# Side-chain changes in a nanobody designed against a DUF2283 protein

The target was a DUF2283 domain-containing protein from Cyanophyceae.

Target sequence: MNIEYDSDVDALYLRLAEGEIVESDSIEPNVVYDYAADDRVIGVELLRVSANLPGLAVRAFPFRSLEQQVEFMRFLEAIADTDLQAKLAFARQILQNQQALLQSA

Starting nanobody, numbered sequentially along the chain: DVQLVESGGGLVQPGGSLRLSCAASESIFSRVSMAWYRQGPGEQRELVAVIVSSGTTLYADSVKGRFTISRDNAKNMVYLLMSNLRPEDTAVYYCNRRRGEPWGQGTQVTVSS

A model of the two together, with the target as the first chain:
Amino acid sequence: MNIEYDSDVDALYLRLAEGEIVESDSIEPNVVYDYAADDRVIGVELLRVSANLPGLAVRAFPFRSLEQQVEFMRFLEAIADTDLQAKLAFARQILQNQQALLQSA
Amino acid sequence: DVQLVESGGGLVQPGGSLRLSCAASESIFSRVSMAWYRQGPGEQRELVAVIVSSGTTLYADSVKGRFTISRDNAKNMVYLLMSNLRPEDTAVYYCNRRRGEPWGQGTQVTVSS
Repeated sequence: MNIEYDSDVDALYLRLAEGEIVESDSIEPNVVYDYAADDRVIGVELLRVSANLPGLAVRAFPFRSLEQQVEFMRFLEAIADTDLQAKLAFARQILQNQQALLQSA
Repeated sequence: DVQLVESGGGLVQPGGSLRLSCAASESIFSRVSMAWYRQGPGEQRELVAVIVSSGTTLYADSVKGRFTISRDNAKNMVYLLMSNLRPEDTAVYYCNRRRGEPWGQGTQVTVSS
């Protein structure tokens, strides 16, 4: 997954898959989904990220794997304040432990 | 193929105004988020302004309050109204969909006394 943060406009882009964007839809005021021709979501644009950061941490996005979700959470940890960072690190560790258990099965 | 033609650039004095236009050849551009970017000499292309499909706009801090992005989907046009121009606004300006390719040739904006 490719993550781009543009601090000048406070926009975060998650490139979930390769493909041409043929339609964009504003799911919520600060969340835009980019669709490929097969109607799959290939990108997510998050707007006004700094003001909405705690809400982003609890949102479900159409990640294609647990690895993408963990990568997103690590990115949010890097830009979060101290209080939120601790909560995100704990949540990420839970997800990684679940991944390790699945791989050992 | 995809065609994007930027125009409206030129030489202008500090404090001046310009209106850039972006003509898109395909109707797909009216359904996606569009943006203006700029590239100064020796610089990487940087995002200036975004207009999403819902009409929400975002701006880089360096241009906030001076630049206005807009779109006319019936004409497949995107605009950038630039006011109170400064020498640091000198660049080639490009329009494109967010995360899109290919790029047009751009339009040169030069702000010099």

All structures and verdicts on binding came from computed predictions, and none was measured.

## Design 1

Changing the binder's valine 52 to histidine and serine 53 to methionine in CDR2, with arginine 99 to methionine in CDR3, made the modelled interface deteriorate relative to the start. Val52 had packed against the target's Val32, and Ser53 had hydrogen-bonded to its Ser24 backbone. Arg99 had formed a salt bridge with target Glu4 while lying against Tyr13 and Ile21. Methionine could replace neither polar interaction, but the variant had no reliable placement, so the cause remained open.

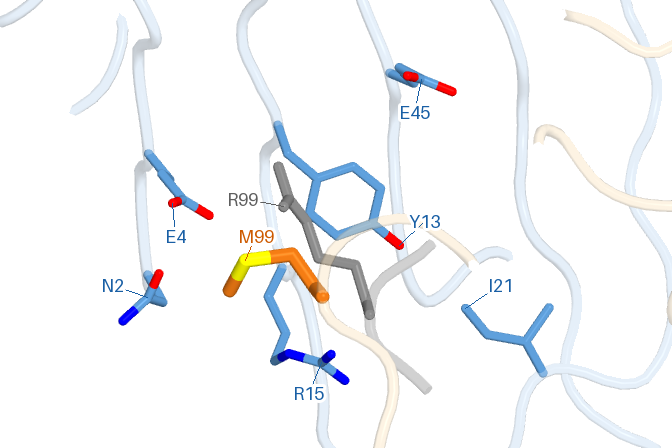
Arginine 99 to methionine, with the old side chain in gray, the new one in orange, and target residues including Glu4, Tyr13 and Ile21 in blue. In every panel, a dashed line is a polar contact in that particular model; the text counts only contacts that most of the models share.

## Design 2

Arginine 99 to isoleucine, alone, came out behind the starting design in the prediction. Isoleucine offered hydrocarbon for the target's Tyr13 and Ile21, but no charge for Glu4. Its actual contacts could not be read with confidence, though the result suggested that hydrophobic bulk alone was insufficient here.

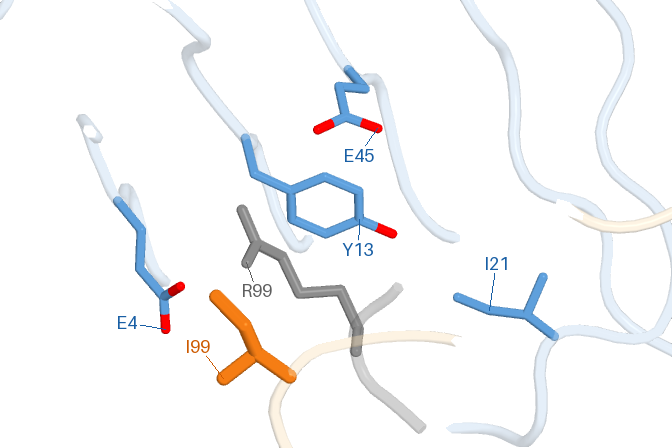
Arginine 99 to isoleucine, overlaid on the earlier pose beside target Glu4, Tyr13, Ile21 and Glu45.

## Design 3

With valine 32 to isoleucine in CDR1, plus leucine 58 to phenylalanine and tyrosine 59 to tryptophan in CDR2, the modelled interface deteriorated. The binder's Val32 had rested on target Val22 and Glu23, and Leu58 on target Leu47, while Tyr59 only grazed the target's Asp8 and Val9. All three replacements were larger, making crowding plausible, but the complex was too uncertain to locate any clash.

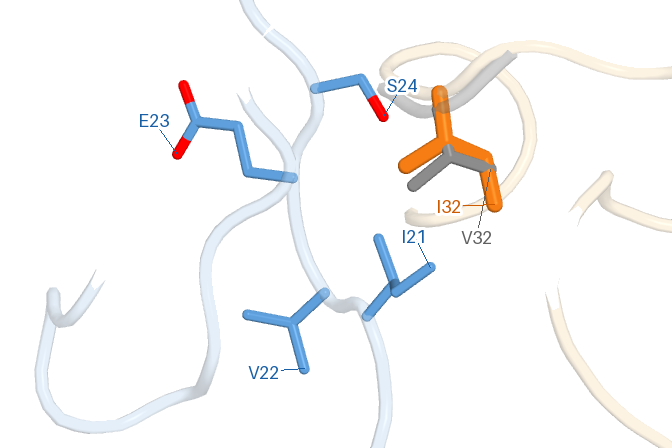
Valine 32 to isoleucine, superimposed on the earlier pose near target Ile21 through Ser24.

## Design 4

This design combined arginine 31 to leucine and serine 33 to glycine in CDR1 with arginine 98 to phenylalanine in CDR3, and it fell behind in the prediction. Arg31 had bonded backbone to backbone with target Ser24, and Ser33 had made little contact. Arg98 had formed a salt bridge with target Glu45, which phenylalanine could not supply. That loss was a reasonable suspect, although no dependable arrangement emerged and the changes were not separated.

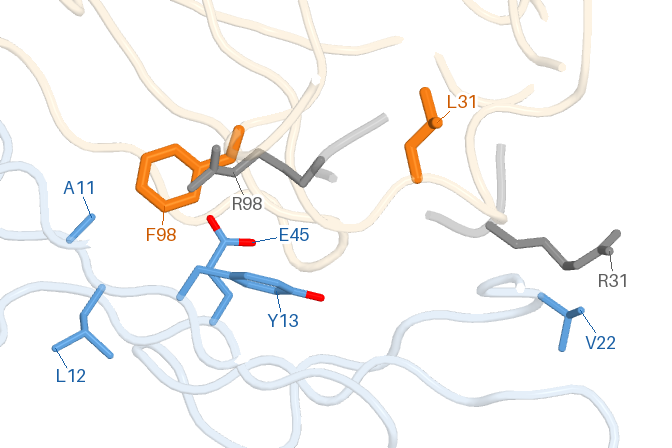
Arginine 98 to phenylalanine and arginine 31 to leucine, with target Tyr13, Val22 and Glu45.

## Design 5

Leucine 58 to glutamate left the modelled interface about level, so the start remained the best design so far. Glu58 kept the packing on the target's Leu47 and also lay against its Arg48. Elsewhere, binder Ser53 gained a hydrogen bond to the target's Ser26 backbone, and binder Ala60 met target Asp8. Glutamate's methylene groups may have stood in for leucine, but the extra contacts brought no net benefit.

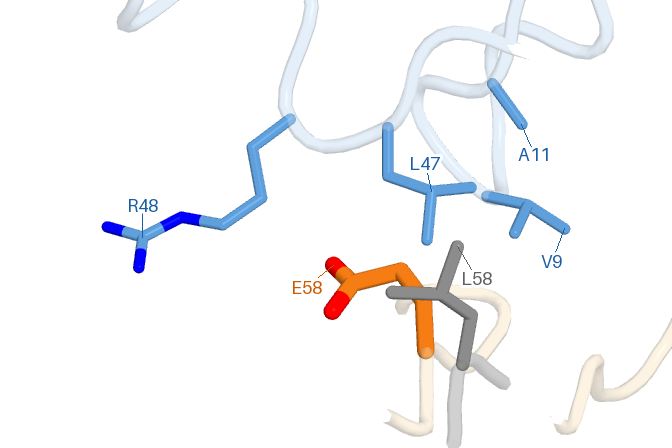
Leucine 58 to glutamate among target Val9, Ala11, Leu47 and Arg48.

## Design 6

The modelled interface deteriorated when valine 32 to serine was combined with serine 53 to glycine and serine 54 to aspartate. These changes removed the branched side chain lying on target Val22 and Glu23, deleted the hydroxyl that bonded to target Ser24, and put a charge where Ser54 had brushed target Ser26. Any of these could have mattered, and the new contacts could not be assigned.

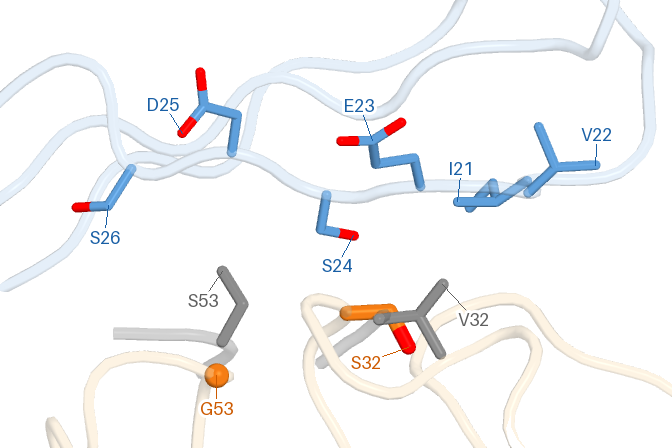
Valine 32 to serine and serine 53 to glycine, placed on the earlier pose along target Ile21 through Ser26.

## Design 7

Arginine 31 to asparagine, threonine 56 to tryptophan and tyrosine 59 to arginine together came out behind in the prediction. Arg31 had used its backbone to hold target Ser24, as asparagine could in principle. In CDR2, Thr56 had only skimmed the target's Leu47, and Tyr59 its Asp8 and Val9. The old contacts did not explain the result, and no trustworthy pose was found.

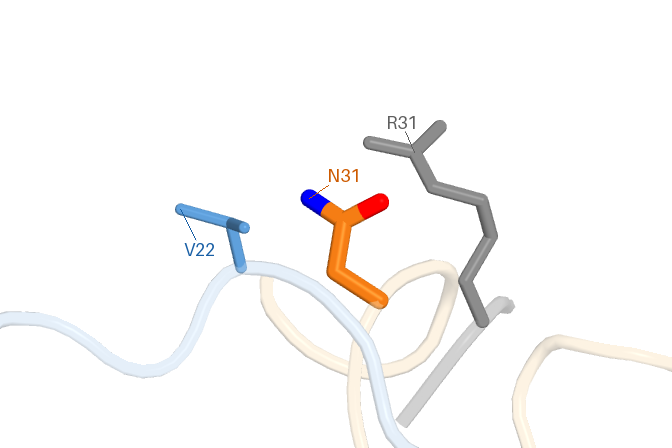
Arginine 31 to asparagine beside target Val22.

## Design 8

Serine 53 to threonine improved the modelled interface, and this became the best design so far. Where serine had hydrogen-bonded to the backbone of target Ser24, threonine packed against that residue. Further packing appeared between binder Leu58 and target Val9, binder Ala60 and target Asp8, and binder Arg98 and target Tyr13. Threonine retained a hydroxyl while adding a methyl group, which may have seated CDR2 more snugly against this strand.

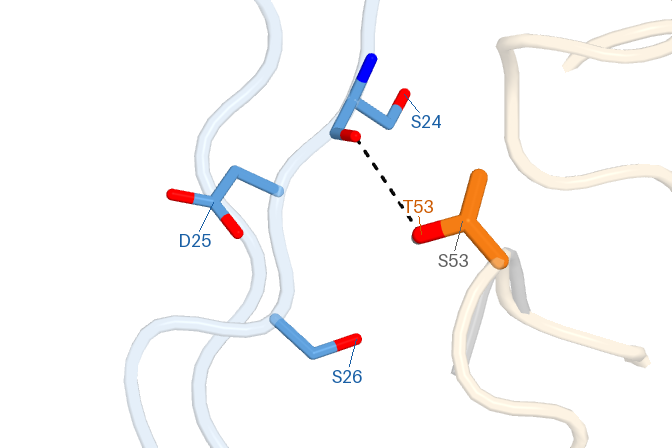
Serine 53 to threonine next to target Ser24, Asp25 and Ser26.

## Design 9

On the Thr53 background, leucine 58 to phenylalanine came out far behind in the prediction. Leucine had lain against the target's Val9 and Leu47, and with phenylalanine the binder could no longer be placed reliably. Since glutamate had been tolerated, the likely difficulty was the ring's bulk and rigidity. The same change may have contributed to the outcome of design 3.

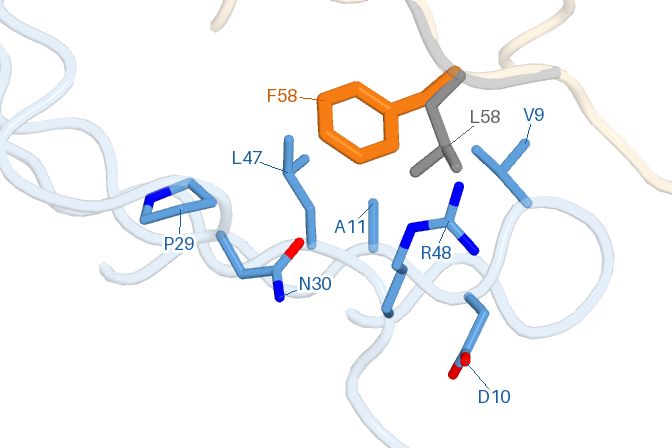
Leucine 58 to phenylalanine, overlaid on the earlier pose near target Val9, Pro29, Leu47 and Arg48.

## Design 10

Next came serine 33 to asparagine, tyrosine 59 to phenylalanine and arginine 97 to leucine, and the modelled interface deteriorated. In the best design so far, Ser33 made a backbone hydrogen bond to target Ser24, while Tyr59 was peripheral. Arg97, in CDR3, formed a salt bridge with target Glu20 and a hydrogen bond to the neighbouring Ile21 backbone. Leucine's side chain could make neither, a plausible cost, but three simultaneous changes and an uncertain pose prevented firm attribution.

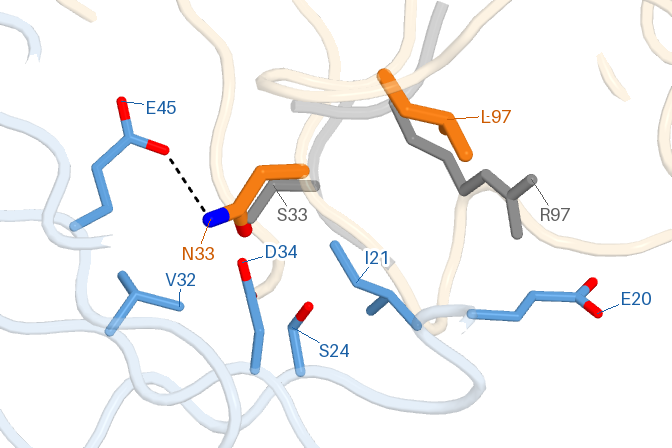
Serine 33 to asparagine and arginine 97 to leucine, with target Glu20, Ile21 and Ser24.

## Design 11

Leucine 58 to asparagine with tyrosine 59 to arginine finished about even with the Thr53 design in the prediction and was not kept. Asn58 traded packing on target Val9 and Leu47 for a hydrogen bond to the Val9 backbone, perhaps a fair exchange. Arg59, like tyrosine, hardly reached the target's Asp8 and Val9.

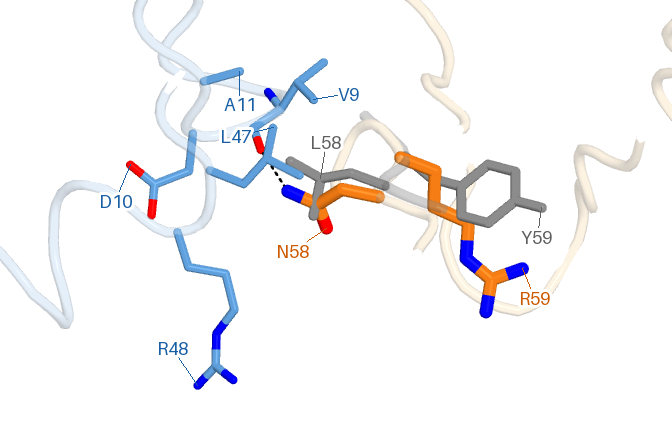
Leucine 58 to asparagine and tyrosine 59 to arginine near target Val9, Asp10 and Leu47.

## Design 12

With serine 33 to threonine, tyrosine 59 to arginine and arginine 99 to histidine, the modelled interface improved greatly. All three changes joined Thr53 in the best design so far.

Thr33 kept the backbone bond to target Ser24, and position 59 stayed marginal. In the Thr53 design, Arg99 had packed on the target's Tyr13 and Arg15, bringing two positive charges together. His99 kept Tyr13 and instead packed against and hydrogen-bonded to target Glu45. Replacing repulsion with a polar partnership seemed the likeliest explanation, though no variant isolated it. The gain came despite lost packing of binder Leu47 on target Asp6 and binder Arg98 on target Tyr13.

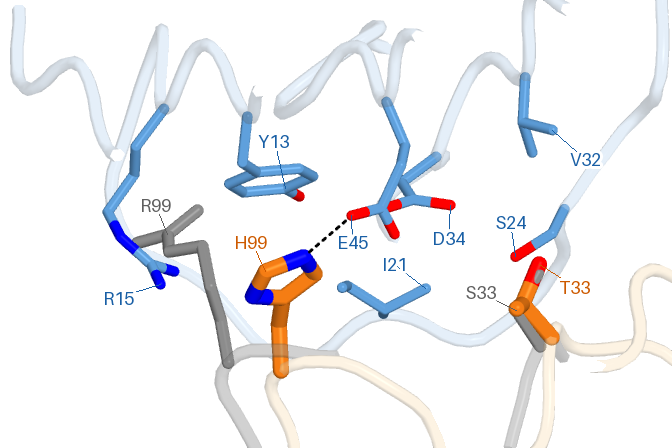
Arginine 99 to histidine and serine 33 to threonine, with target Tyr13, Arg15, Ser24 and Glu45.

## Design 13

Isoleucine 28 to valine in CDR1, together with the reversion of arginine 59 to tyrosine, came out ahead in the prediction, and both were carried forward. Val28 packed on target Val22 as isoleucine had, and Tyr59 remained at the fringe of target Asp8 and Val9. These unchanged contacts left the gain unexplained, but Arg59 was evidently not needed to stay ahead.

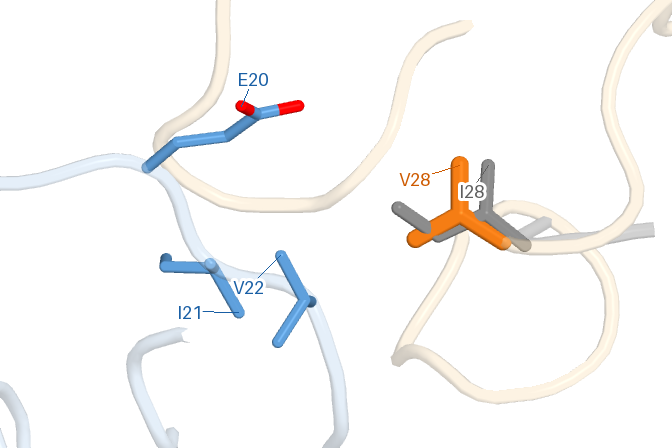
Isoleucine 28 to valine beside target Glu20, Ile21 and Val22.

## Design 14

The single change of valine 32 to serine made the modelled interface deteriorate. Valine had covered the target's Ile21, Val22 and Glu23, whereas serine merely grazed its Ser24. The binder also lost Val28's packing on target Val22 and the hydrogen bonds to Ser24 that Thr33 and Thr53 both made in the best design so far. This spreading loss suggested that the binder's Val32 helped hold both CDR1 and CDR2 against the strand.

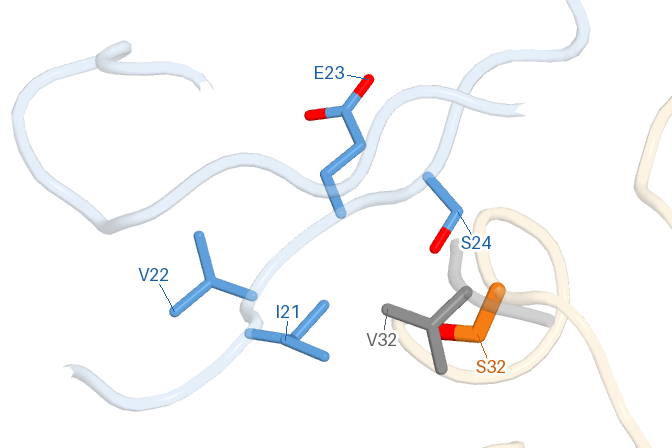
Valine 32 to serine alongside target Ile21, Val22, Glu23 and Ser24.

## Design 15

Serine 54 to histidine, arginine 98 to histidine and histidine 99 to tyrosine put this design far behind in the prediction. His54 packed on target Ser26 where serine had hydrogen-bonded. His98 reduced the salt bridge with target Glu45 to a hydrogen bond, and Tyr99 left Glu45 to lie against target Glu4 and Tyr13. Binder Thr33 gained packing and a hydrogen bond with Glu45, without rescuing the design. Disruption of CDR3's pairing with that carboxylate was a likely contributor, although the change at 54 could not be excluded.

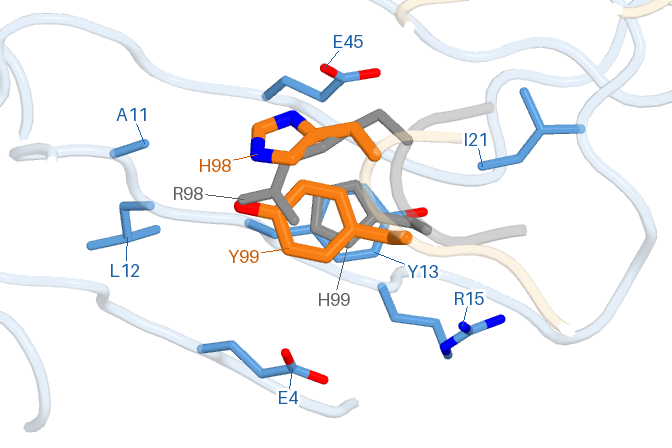
Histidine 99 to tyrosine and arginine 98 to histidine among target Glu4, Tyr13, Arg15 and Glu45.

## Design 16

The modelled interface deteriorated sharply with valine 32 to alanine, valine 52 to isoleucine and serine 54 to asparagine. Ile52 kept the contact with the target's Val32 and added its Leu47. Asn54 retained the hydrogen bond to target Ser26 and added packing, and binder Arg31 gained a salt bridge with target Glu23. Ala32, however, lost the packing on target Ile21 through Glu23, and the same Val28, Thr33 and Thr53 contacts disappeared as in design 14. That repetition pointed toward the shortened side chain at 32, without clearing the other changes.

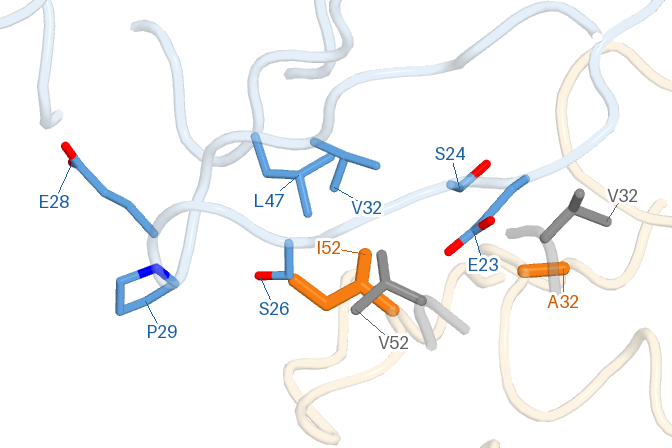
Valine 52 to isoleucine and valine 32 to alanine, with the target's Glu23, Ser24, Val32 and Leu47.

## The best design and what the target favors

Design 13 was the best overall, far ahead of the start in the prediction, with a moderately confident modelled interface. It carried isoleucine 28 to valine, serine 33 to threonine, serine 53 to threonine and arginine 99 to histidine.

Final sequence: DVQLVESGGGLVQPGGSLRLSCAASESVFSRVTMAWYRQGPGEQRELVAVIVTSGTTLYADSVKGRFTISRDNAKNMVYLLMSNLRPEDTAVYYCNRRHGEPWGQGTQVTVSS

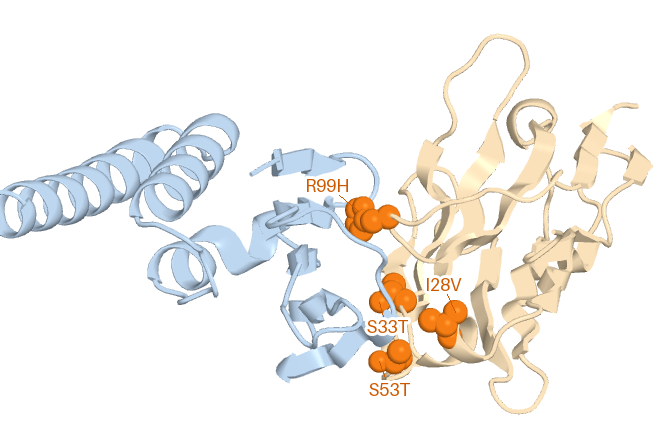
The final complex, with the target in pale blue, the binder in pale orange and side chains differing from the start as orange spheres.

The predictions favored a binder fitted closely along the target's Glu20 to Ser26 stretch. Compact, branched valines at binder positions 28 and 32 supplied packing, while the backbones of 31 and 33 bonded to target Ser24. Small hydroxyl-bearing residues at 53 and 54 reached target Ser24 and Ser26, with threonine preferred to serine at 53.

In CDR3, the favored arrangement paired Arg97 with target Glu20, Arg98 with target Glu45, and His99 with both Tyr13 and Glu45. Elsewhere, binder Val52 met target Val32, and Leu58 met target Val9 and Leu47, although glutamate and asparagine were tolerated at 58. The binder's framework Leu47 and Asp61 held the target's loop at Val9 and Asp8.

The clearest things to avoid were serine at 32, phenylalanine at 58 and isoleucine at 99, each disfavored on its own. Alanine at 32 and replacements of Arg97 or Arg98 also fell behind, though only tested alongside other changes. Extra contacts elsewhere did not compensate in the predictions when the hold on the strand around target Ser24 was lost.